Q: How does an antibody grip a largely helical surface where glutamates and basic residues surround a patch of nonpolar side chains? The target is an archaeal gamma-butyrobetaine hydroxylase-like N-terminal domain-containing protein.

Its sequence: MDASDSLTDLERGKEDCVMRFADDQAFRVDYLEIRLTCPCAKCGPRQENEQRIIEFREEVMRLRLDKPKAELVGRYGLRFSWPSGCSSGIFSFPLLRGVCEEKGTLLG

The starting Fv: VH: QVQLVQSGAEVKKPGASVKVSCKASGYIFTEYNIHWVRQAPGQGLEWMGRINTKNGTTKYAPRLQDRVTMTRDTSTSTVYMELSSLRSEDTAVYYCARLTVFTYLKNYWGQGTTVTVSS VL: DVVMTQSPLSLPVTLGQPASISCKSSQSHLFGFGGFTLNWFQQRPGQSPRRLIYEGSNRASGVPDRFSGSGSGTDFTLKISRVEAEDVGVYYCMQTSPGRSTFGQGTRLEIK

Co-folded model of the target and the binder:
């Protein structure tokens, strides 16, 4: 398996984390931005359009998201256990890379 | 009411350059990448590249990376794609698109810009 | 770099009959997890493309349930259980690797 978008390292900070991928690129990204992309059945519909995303962001901003536990799910993703709110979502490595590309900061 | 509105059609000679604009509205411009995709007459879609609208970083298709430049202007919510050293095979409709890997977000496409390269 | 190969390139179908379109990737390991980065797009005559399927098998909002996607590794399939007149158009698979995307050549679906 060539997994250039596979996660090879995760450094959890208080409000953000650093994700490193198999192509040796690393990104800093806020937990808020990761949480807003949760693919679970409860969270997915809340991302369907710009109005719902604004409402969802406001709700998530009230949650405690600091320093979640992270567990591998098979070879393909992570589950975050957030301090509060729903933790049902499984974030595939391709999804996490996409979140990093759109919402994160590439580290030099 | 997300909209991506592109600049008008262009006719160019071989060896020239073209710059197509794509103005976004109805969402926060810096929150999402913008992609460029082209389609030659009677042919399929070809992904050209994308730009991160917040920080301006780009990734280009390897076949085009020597000739394509993408930029953005956050003050006008506009993305630009410039293709240099034009050839007849660059004749195509050029689309900007807000494409996403997020599970439930809709993709939005501009109306397309026809670029014709003829001698 | 990644090549996406579709078959057939032309697909005439009788109304009400099923249709099946295949998409094969040259690099299975770039996806990491089968179809998670694979999309299917529909382009009706004279229109911009629209996404039908994301992550290999999930229907995009507003897409009828007669469309389904499946597959893993390098091999992916789009199925239409009952073709309707409005389904005429060109269908593309598209993969996304880190920050880059590649389309298949397209499959033209026509009513015969």
């Amino acid at each position: 398996m060539d997994a250039s978008d596979s996660l090879t390292d995760l450094e959890r900070g208080k409000e953000d984390c650093v994700m490193r991928f198999a192509d040796d690129q690393a990104f800093r990204v806020d937990y808020l931005e990761i949480r807003l992309t949760c693919p679970c059945a409860k969270c997915g519909p809340r991302q369907e359009n710009e109005q719902r995303i604004i409402e969802f962001r406001e709700e998530v901003m009230r949650l405690r998201l600091d320093k979640p536990k992270a567990e591998l799910v098979g070879r393909y993703g992570l589950r975050f256990s957030w301090p509060s709110g729903c933790s049902s979502g499984i974030f595939s490595f391709p999804l996490l890379r996409g979140v990093c590309e759109e919402k994160g900061t590439l580290l030099g | 009411q997300v909209q991506l509105v592109q600049s008008g059609a262009e006719v160019k000679k071989p060896g020239a350059s073209v710059k197509v604009s794509c103005k976004a509205s109805g969402y926060i411009f810096t929150e999402y990448n913008i992609h460029w995709v082209r389609q030659a007459p009677g042919q399929g879609l070809e992904w050209m590249g994308r730009i991160n609208t917040k920080n301006g970083t780009t990734k280009y298709a390897p076949r085009l990376q020597d000739r394509v430049t993408m930029t953005r202007d956050t003050s006008t919510s506009t993305v630009y794609m410039e293709l240099s050293s034009l050839r007849s095979e660059d004749t195509a409709v050029y689309y900007c698109a807000r494409l996403t890997v997020f599970t439930y977000l809709k993709n939005y496409w501009g109306q397309g810009t026809t670029v014709t390269v003829s001698s | 770099d990644v090549v996406m190969t579709q078959s057939p390139l032309s697909l005439p179908v009788t109304l009400g009959q099923p249709a099946s379109i295949s998409c094969k990737s040259s690099q299975s390991h770039l996806f990491g997890f089968g179809g998670f980065t694979l999309n299917w797009f529909q382009q009706r005559p004279g229109q911009s493309p629209r996404r039908l399927i994301y992550e290999g098998s999930n229907r995009a909002s507003g897409v009828p349930d007669r469309f389904s996607g499946s597959g893993s590794g390098t091999d992916f399939t789009l199925k239409i259980s009952r073709v309707e007149a409005e389904d005429v158009g060109v269908y593309y698979c598209m993969q996304t690797s880190p920050g880059r995307s590649t389309f298949g050549q397209g499959t033209r679906l026509e009513i015969k």

A: It has to cover the nonpolar patch while accommodating the charges. All structures and binding changes here come from a prediction model and its interface score, not from experiments. Numbering is sequential along each chain; H: and L: mark the antibody's heavy and light chains, and target residues have no prefix. Each variant builds on the template, the best design so far.

Q: What do H:T103M and L:F33W do together?

A: H:Thr103 grazes Gln47, and L:Phe33 rests against Arg75, Tyr76 and Phe93. The variant is level by the score, so the template stays. The methionine finds no lasting partner, while the tryptophan lies against Ile90 and Ser92, apparently trading one patch for another.

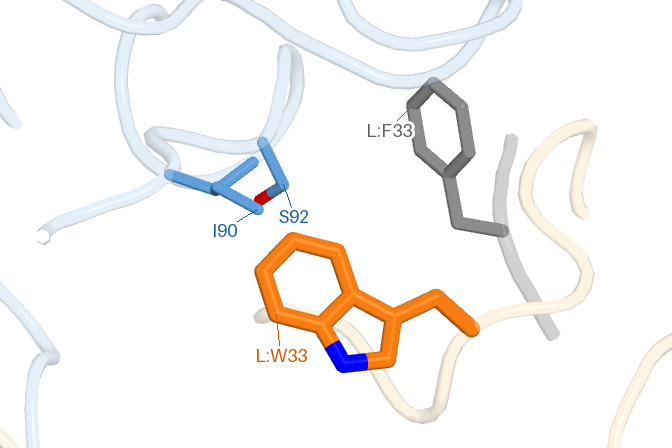
L:F33W near Ile90 and Ser92, with the old binder laid onto the new pose, the old side chain gray, the new one orange and target residues blue. Here and below, any dashes link polar atoms that lie close in one sampled model; only those that persist from model to model count as bonds in the text.

Q: And H:N52R with L:H29N?

A: H:Asn52 hydrogen-bonds to the Glu101 backbone, and L:His29 touches Asp2. The pair is computed to be unfavorable. No reliable pose emerges, and neither mutation can be blamed alone.

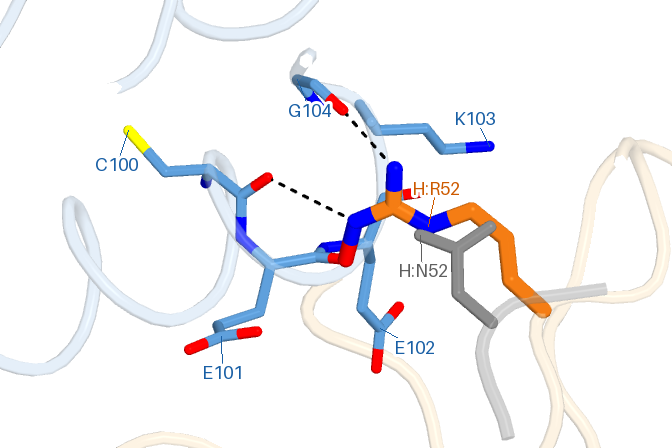
H:N52R beside the target stretch from Cys100 to Gly104.

Q: What about H:E31M?

A: H:Glu31 forms salt bridges with Arg57 and Lys103 and a backbone hydrogen bond to Lys103, but sits near the like-charged Glu33. The predicted loss is large. The model cannot place this variant with confidence, leaving the cause open.

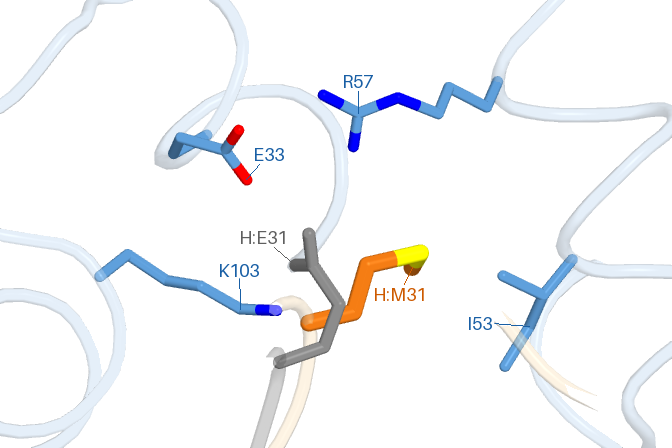
H:E31M among Glu33, Ile53, Arg57 and Lys103.

Q: How does L:F33D fare?

A: This replaces the ring lying against Arg75, Tyr76 and Phe93. The variant is inferior by the score, and its pose is uncertain. A small carboxylate probably suits this aromatic patch poorly, even with an arginine nearby.

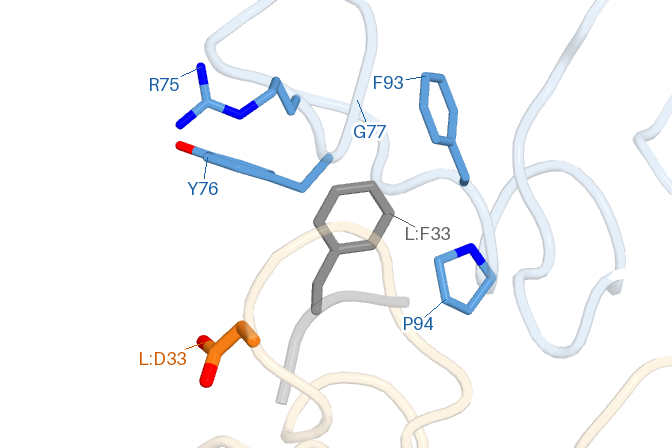
L:F33D with Arg75, Tyr76, Phe93 and Pro94.

Q: And L:F33Y?

A: The same ring on that patch acquires a hydroxyl. The score is essentially unchanged, and the starting design remains the template. The tyrosine contacts Tyr76 and Pro94, suggesting that aromatic character matters more here than the particular ring.

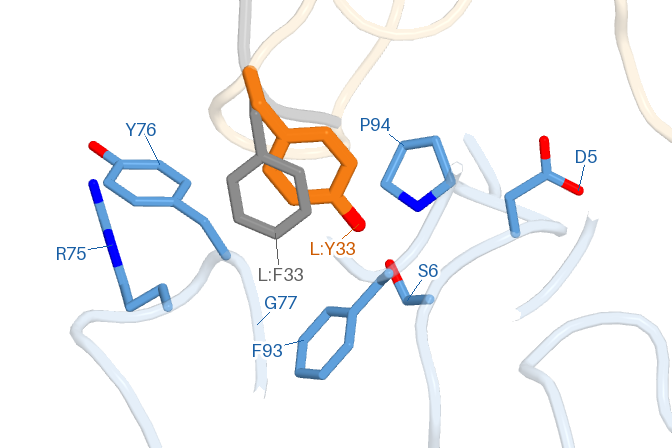
L:F33Y with Asp5, Ser6, Arg75, Tyr76, Phe93 and Pro94.

Q: What happens with L:G35I?

A: L:Gly35 has no persistent contact with the target. The modelled interface improves greatly, and this becomes the template. The isoleucine has no such contact either, but H:Thr100 and the H:Val101 backbone gain hydrogen bonds to Glu102, while some packing elsewhere is lost. The effect looks indirect: replacing a flexible glycine may restrict the loop and alter how the antibody sits.

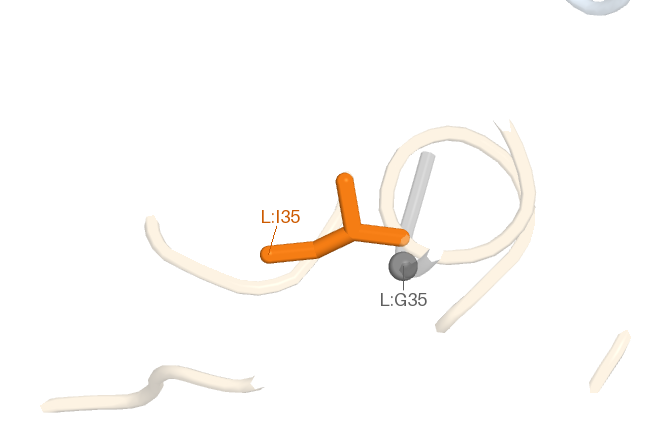
L:G35I, with no target residue close enough to draw.

Q: What does H:V101Y do on that template?

A: H:Val101 nestles against Thr37, Gly98, Val99 and Glu102, with a backbone hydrogen bond to the last. The mutation is computed to be strongly unfavorable. Tyrosine holds no stable contact, and the bond from H:Thr100 to Glu102 disappears. The ring is probably too large for the space.

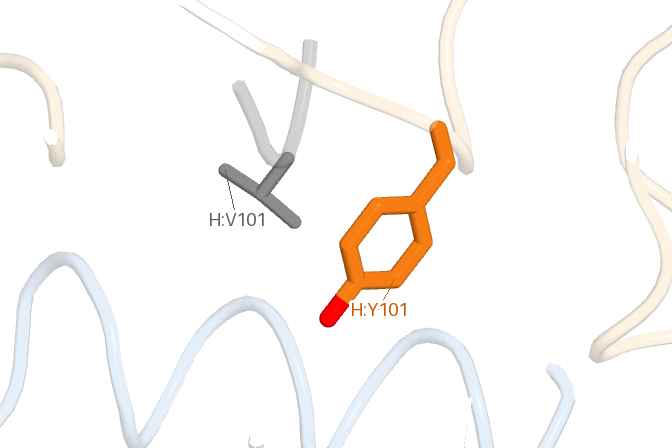
H:V101Y, with the old binder laid onto the new pose and no target residue near enough to show.

Q: And its neighbor, H:F102A?

A: H:Phe102 reaches Leu36, Thr37, Gln47, Ile53 and Lys103. The modelled interface deteriorates sharply. Alanine only brushes Gln47, and its methyl group presumably cannot cover the surface that the ring buries.

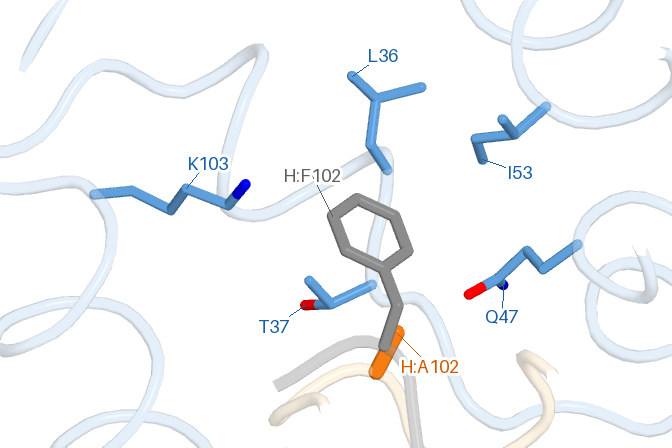
H:F102A among Leu36, Thr37, Gln47, Ile53 and Lys103.

Q: What comes of L:F31G with L:S97L?

A: L:Phe31 lightly touches Ser6, Arg75 and Tyr76, while L:Ser97 hydrogen-bonds to Asp2. The result is a large predicted loss. Neither replacement keeps a steady contact, and H:Arg50 and H:Lys59 lose their salt bridges to Glu101. That suggests a wider shift, which either mutation could cause.

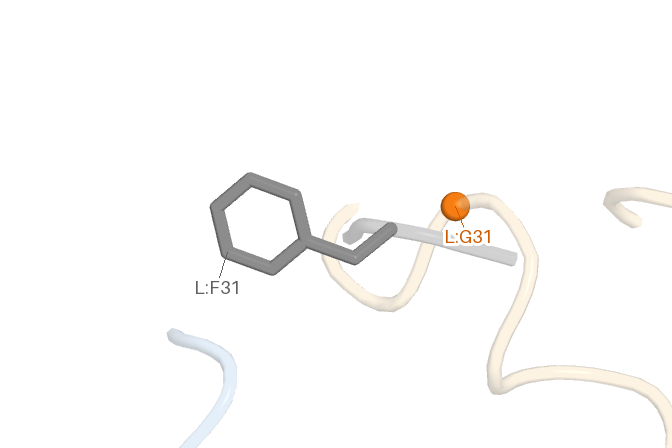
L:F31G, with the old binder laid onto the new pose and no target residue within drawing range.

Q: How about H:E31Y?

A: H:Glu31 still pairs with Arg57 and Lys103, close to Glu33. The score hardly moves, and the template is kept. Tyrosine leans on Arg57 and retains the backbone hydrogen bond to Lys103, so the salt bridges seem dispensable. The contacts do not explain why methionine fares so differently in the earlier template.

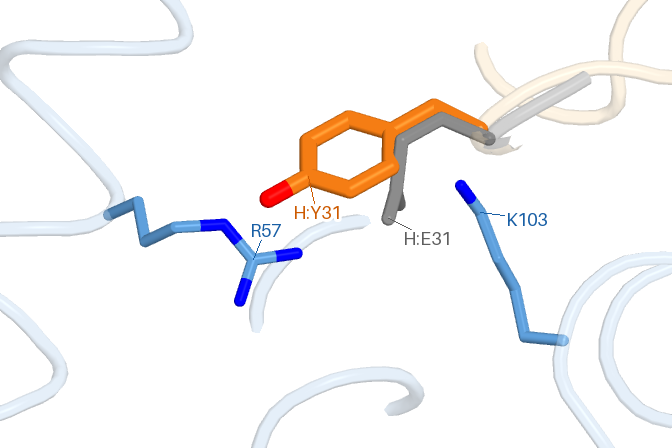
H:E31Y beside Arg57 and Lys103.

Q: And L:G99K?

A: L:Gly99 makes only glancing contact with Glu101. The variant is far inferior by the score and has no dependable pose. Despite the nearby acids, the loop may need glycine's small size or backbone freedom.

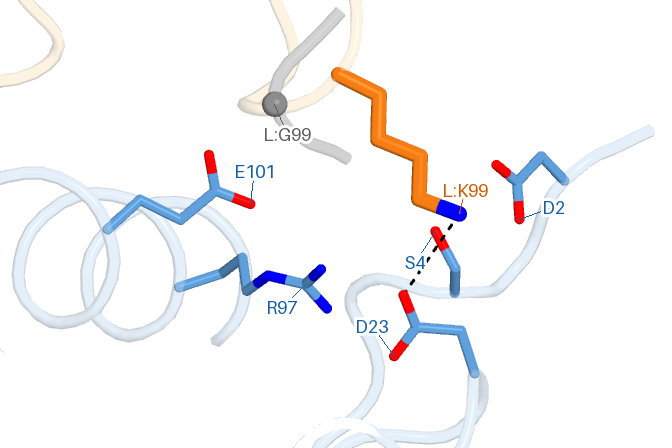
L:G99K with Asp2, Ser4, Asp23, Arg97 and Glu101.

Q: What about H:E31D with H:Y104R?

A: H:Glu31 has the partners just described, and H:Tyr104 lies against Gly44 and Gln47 and hydrogen-bonds to the Pro39 backbone. This is a predicted gain, and both mutations enter the template. The aspartate keeps only the backbone bond to Lys103, while the arginine runs along Gly44, Pro45 and Glu48, forming a salt bridge with Glu48. That pairing may help, as may less repulsion from Glu33, but their contributions cannot be separated.

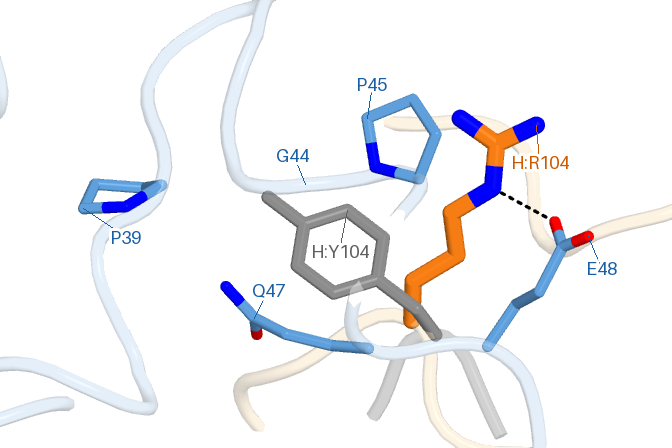
H:Y104R with Pro39, Gly44, Pro45, Gln47 and Glu48.

Q: What does H:N55S change?

A: H:Asn55 just reaches Gly104. The mutation is computed to be neutral and is not retained. Serine loses that marginal contact, which probably contributes little.

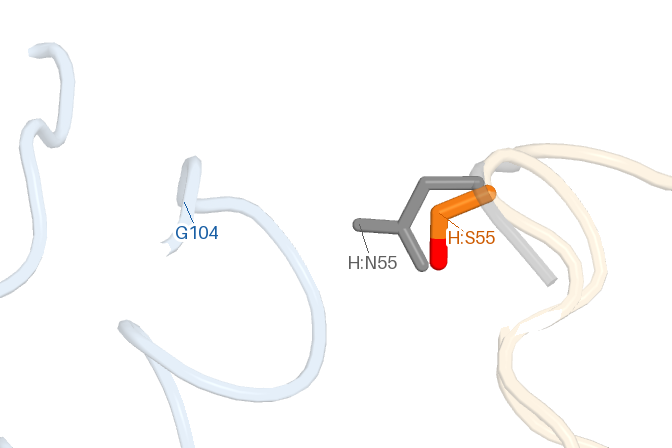
H:N55S near Gly104.

Q: And L:H29L?

A: In this template, L:His29 sits against Ala3. The modelled interface deteriorates greatly. Leucine finds no stable partner, and both the H:Arg104 salt bridge and the H:Lys106 backbone bond to Glu48 vanish. Histidine's particular shape and polarity may help seat the antibody at the target's N-terminus.

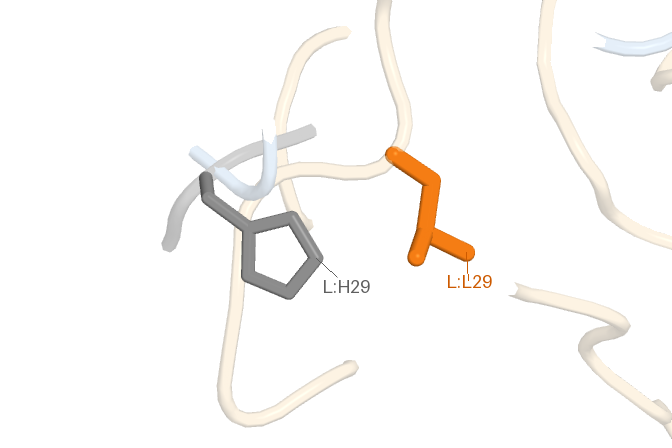
L:H29L, with the old binder laid onto the new pose and no target residue close enough to appear.

Q: How does L:P98G turn out?

A: L:Pro98 skims Asp5, Asp23, Arg97 and Glu101. The variant is superior by the score and becomes the template. The glycine backbone hydrogen-bonds to Ser4 and Asp5, and H:Lys59 gains a bond to Gln25, though L:Ser97 loses one to Asp5. Removing proline's ring frees an amide NH and loosens the backbone, which probably helps the loop meet this segment.

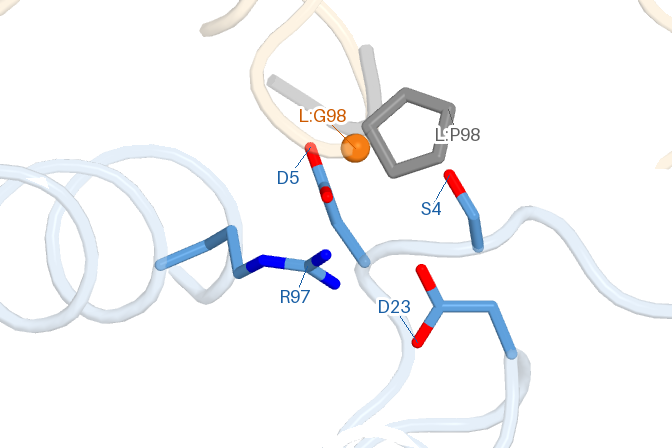
L:P98G with Ser4, Asp5, Asp23 and Arg97.

Q: What about L:G32R?

A: L:Gly32 has faint contact with Tyr76. The change is computed to be unfavorable. Arginine merely grazes Arg75 and Tyr76, perhaps bringing like charges together with little packing in return.

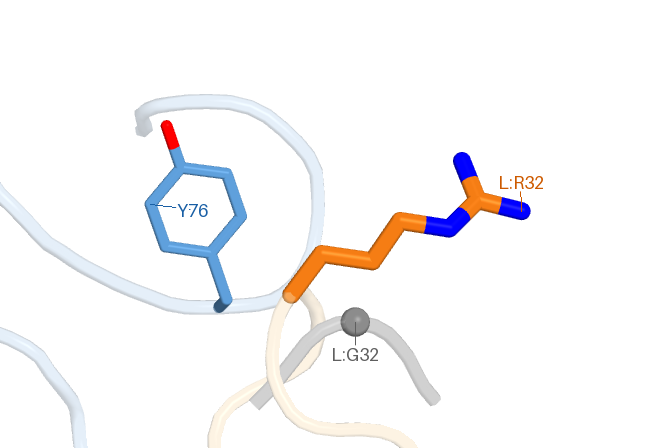
L:G32R beside Tyr76.

Q: And H:R104N with L:S97H?

A: H:Arg104 forms its salt bridge with Glu48, and L:Ser97 hydrogen-bonds to Ser4. No clear gain or loss is predicted, so the template stands. Asparagine touches Glu48 and bonds to the Gly44 backbone; histidine lies along Ala3, Ser4 and Asp5 and bonds to the Asp5 backbone. These contacts may offset the missing salt bridge, or the bridge may matter little.

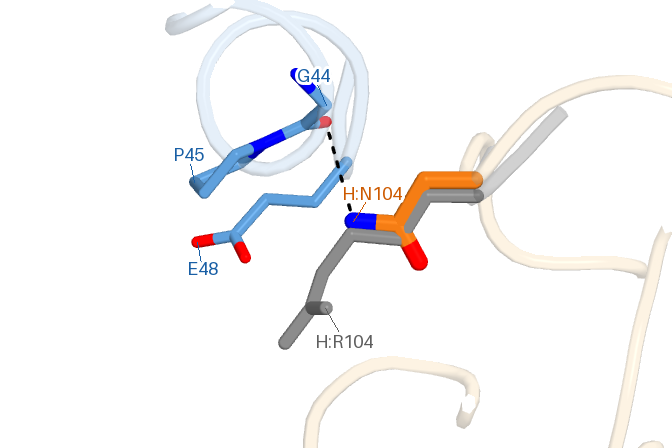
H:R104N with Gly44, Pro45 and Glu48.

Q: Which design is best overall?

A: The one carrying L:G35I, H:E31D, H:Y104R and L:P98G. It is far superior to the start by the score, and its interface is predicted with confidence.

Its sequence: VH: QVQLVQSGAEVKKPGASVKVSCKASGYIFTDYNIHWVRQAPGQGLEWMGRINTKNGTTKYAPRLQDRVTMTRDTSTSTVYMELSSLRSEDTAVYYCARLTVFTRLKNYWGQGTTVTVSS VL: DVVMTQSPLSLPVTLGQPASISCKSSQSHLFGFGIFTLNWFQQRPGQSPRRLIYEGSNRASGVPDRFSGSGSGTDFTLKISRVEAEDVGVYYCMQTSGGRSTFGQGTRLEIK

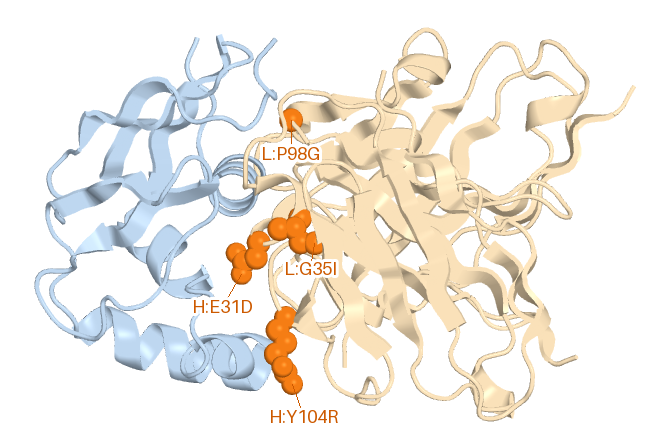
The final complex, with the target pale blue, the binder pale orange and side chains that differ from the start as orange spheres.

Q: What does this target want from a binder?

A: The predictions favor aromatic cover for the nonpolar surface: H:Phe102 on Pro94, Leu95 and Gly98, and a ring at L:33, alongside L:Phe36, near Tyr76 and Pro94. Around that center, basic side chains meet glutamates: H:Arg50 and H:Lys59 at Glu101, H:Arg98 at Glu50, and H:Arg104 at Glu48. Of these, only H:104 is varied, and it also accepts asparagine when paired with L:S97H.

They also favor isoleucine at L:35, apparently for loop shape, and glycine at L:98 and histidine at L:29 against the target's N-terminus. H:31 accommodates glutamate, aspartate or tyrosine, each keeping a backbone bond to Lys103. The predicted losses argue against methionine there, a bulky ring at H:101, trimming H:102 to alanine, aspartate at L:33, and long basic side chains in place of L:Gly32 or L:Gly99.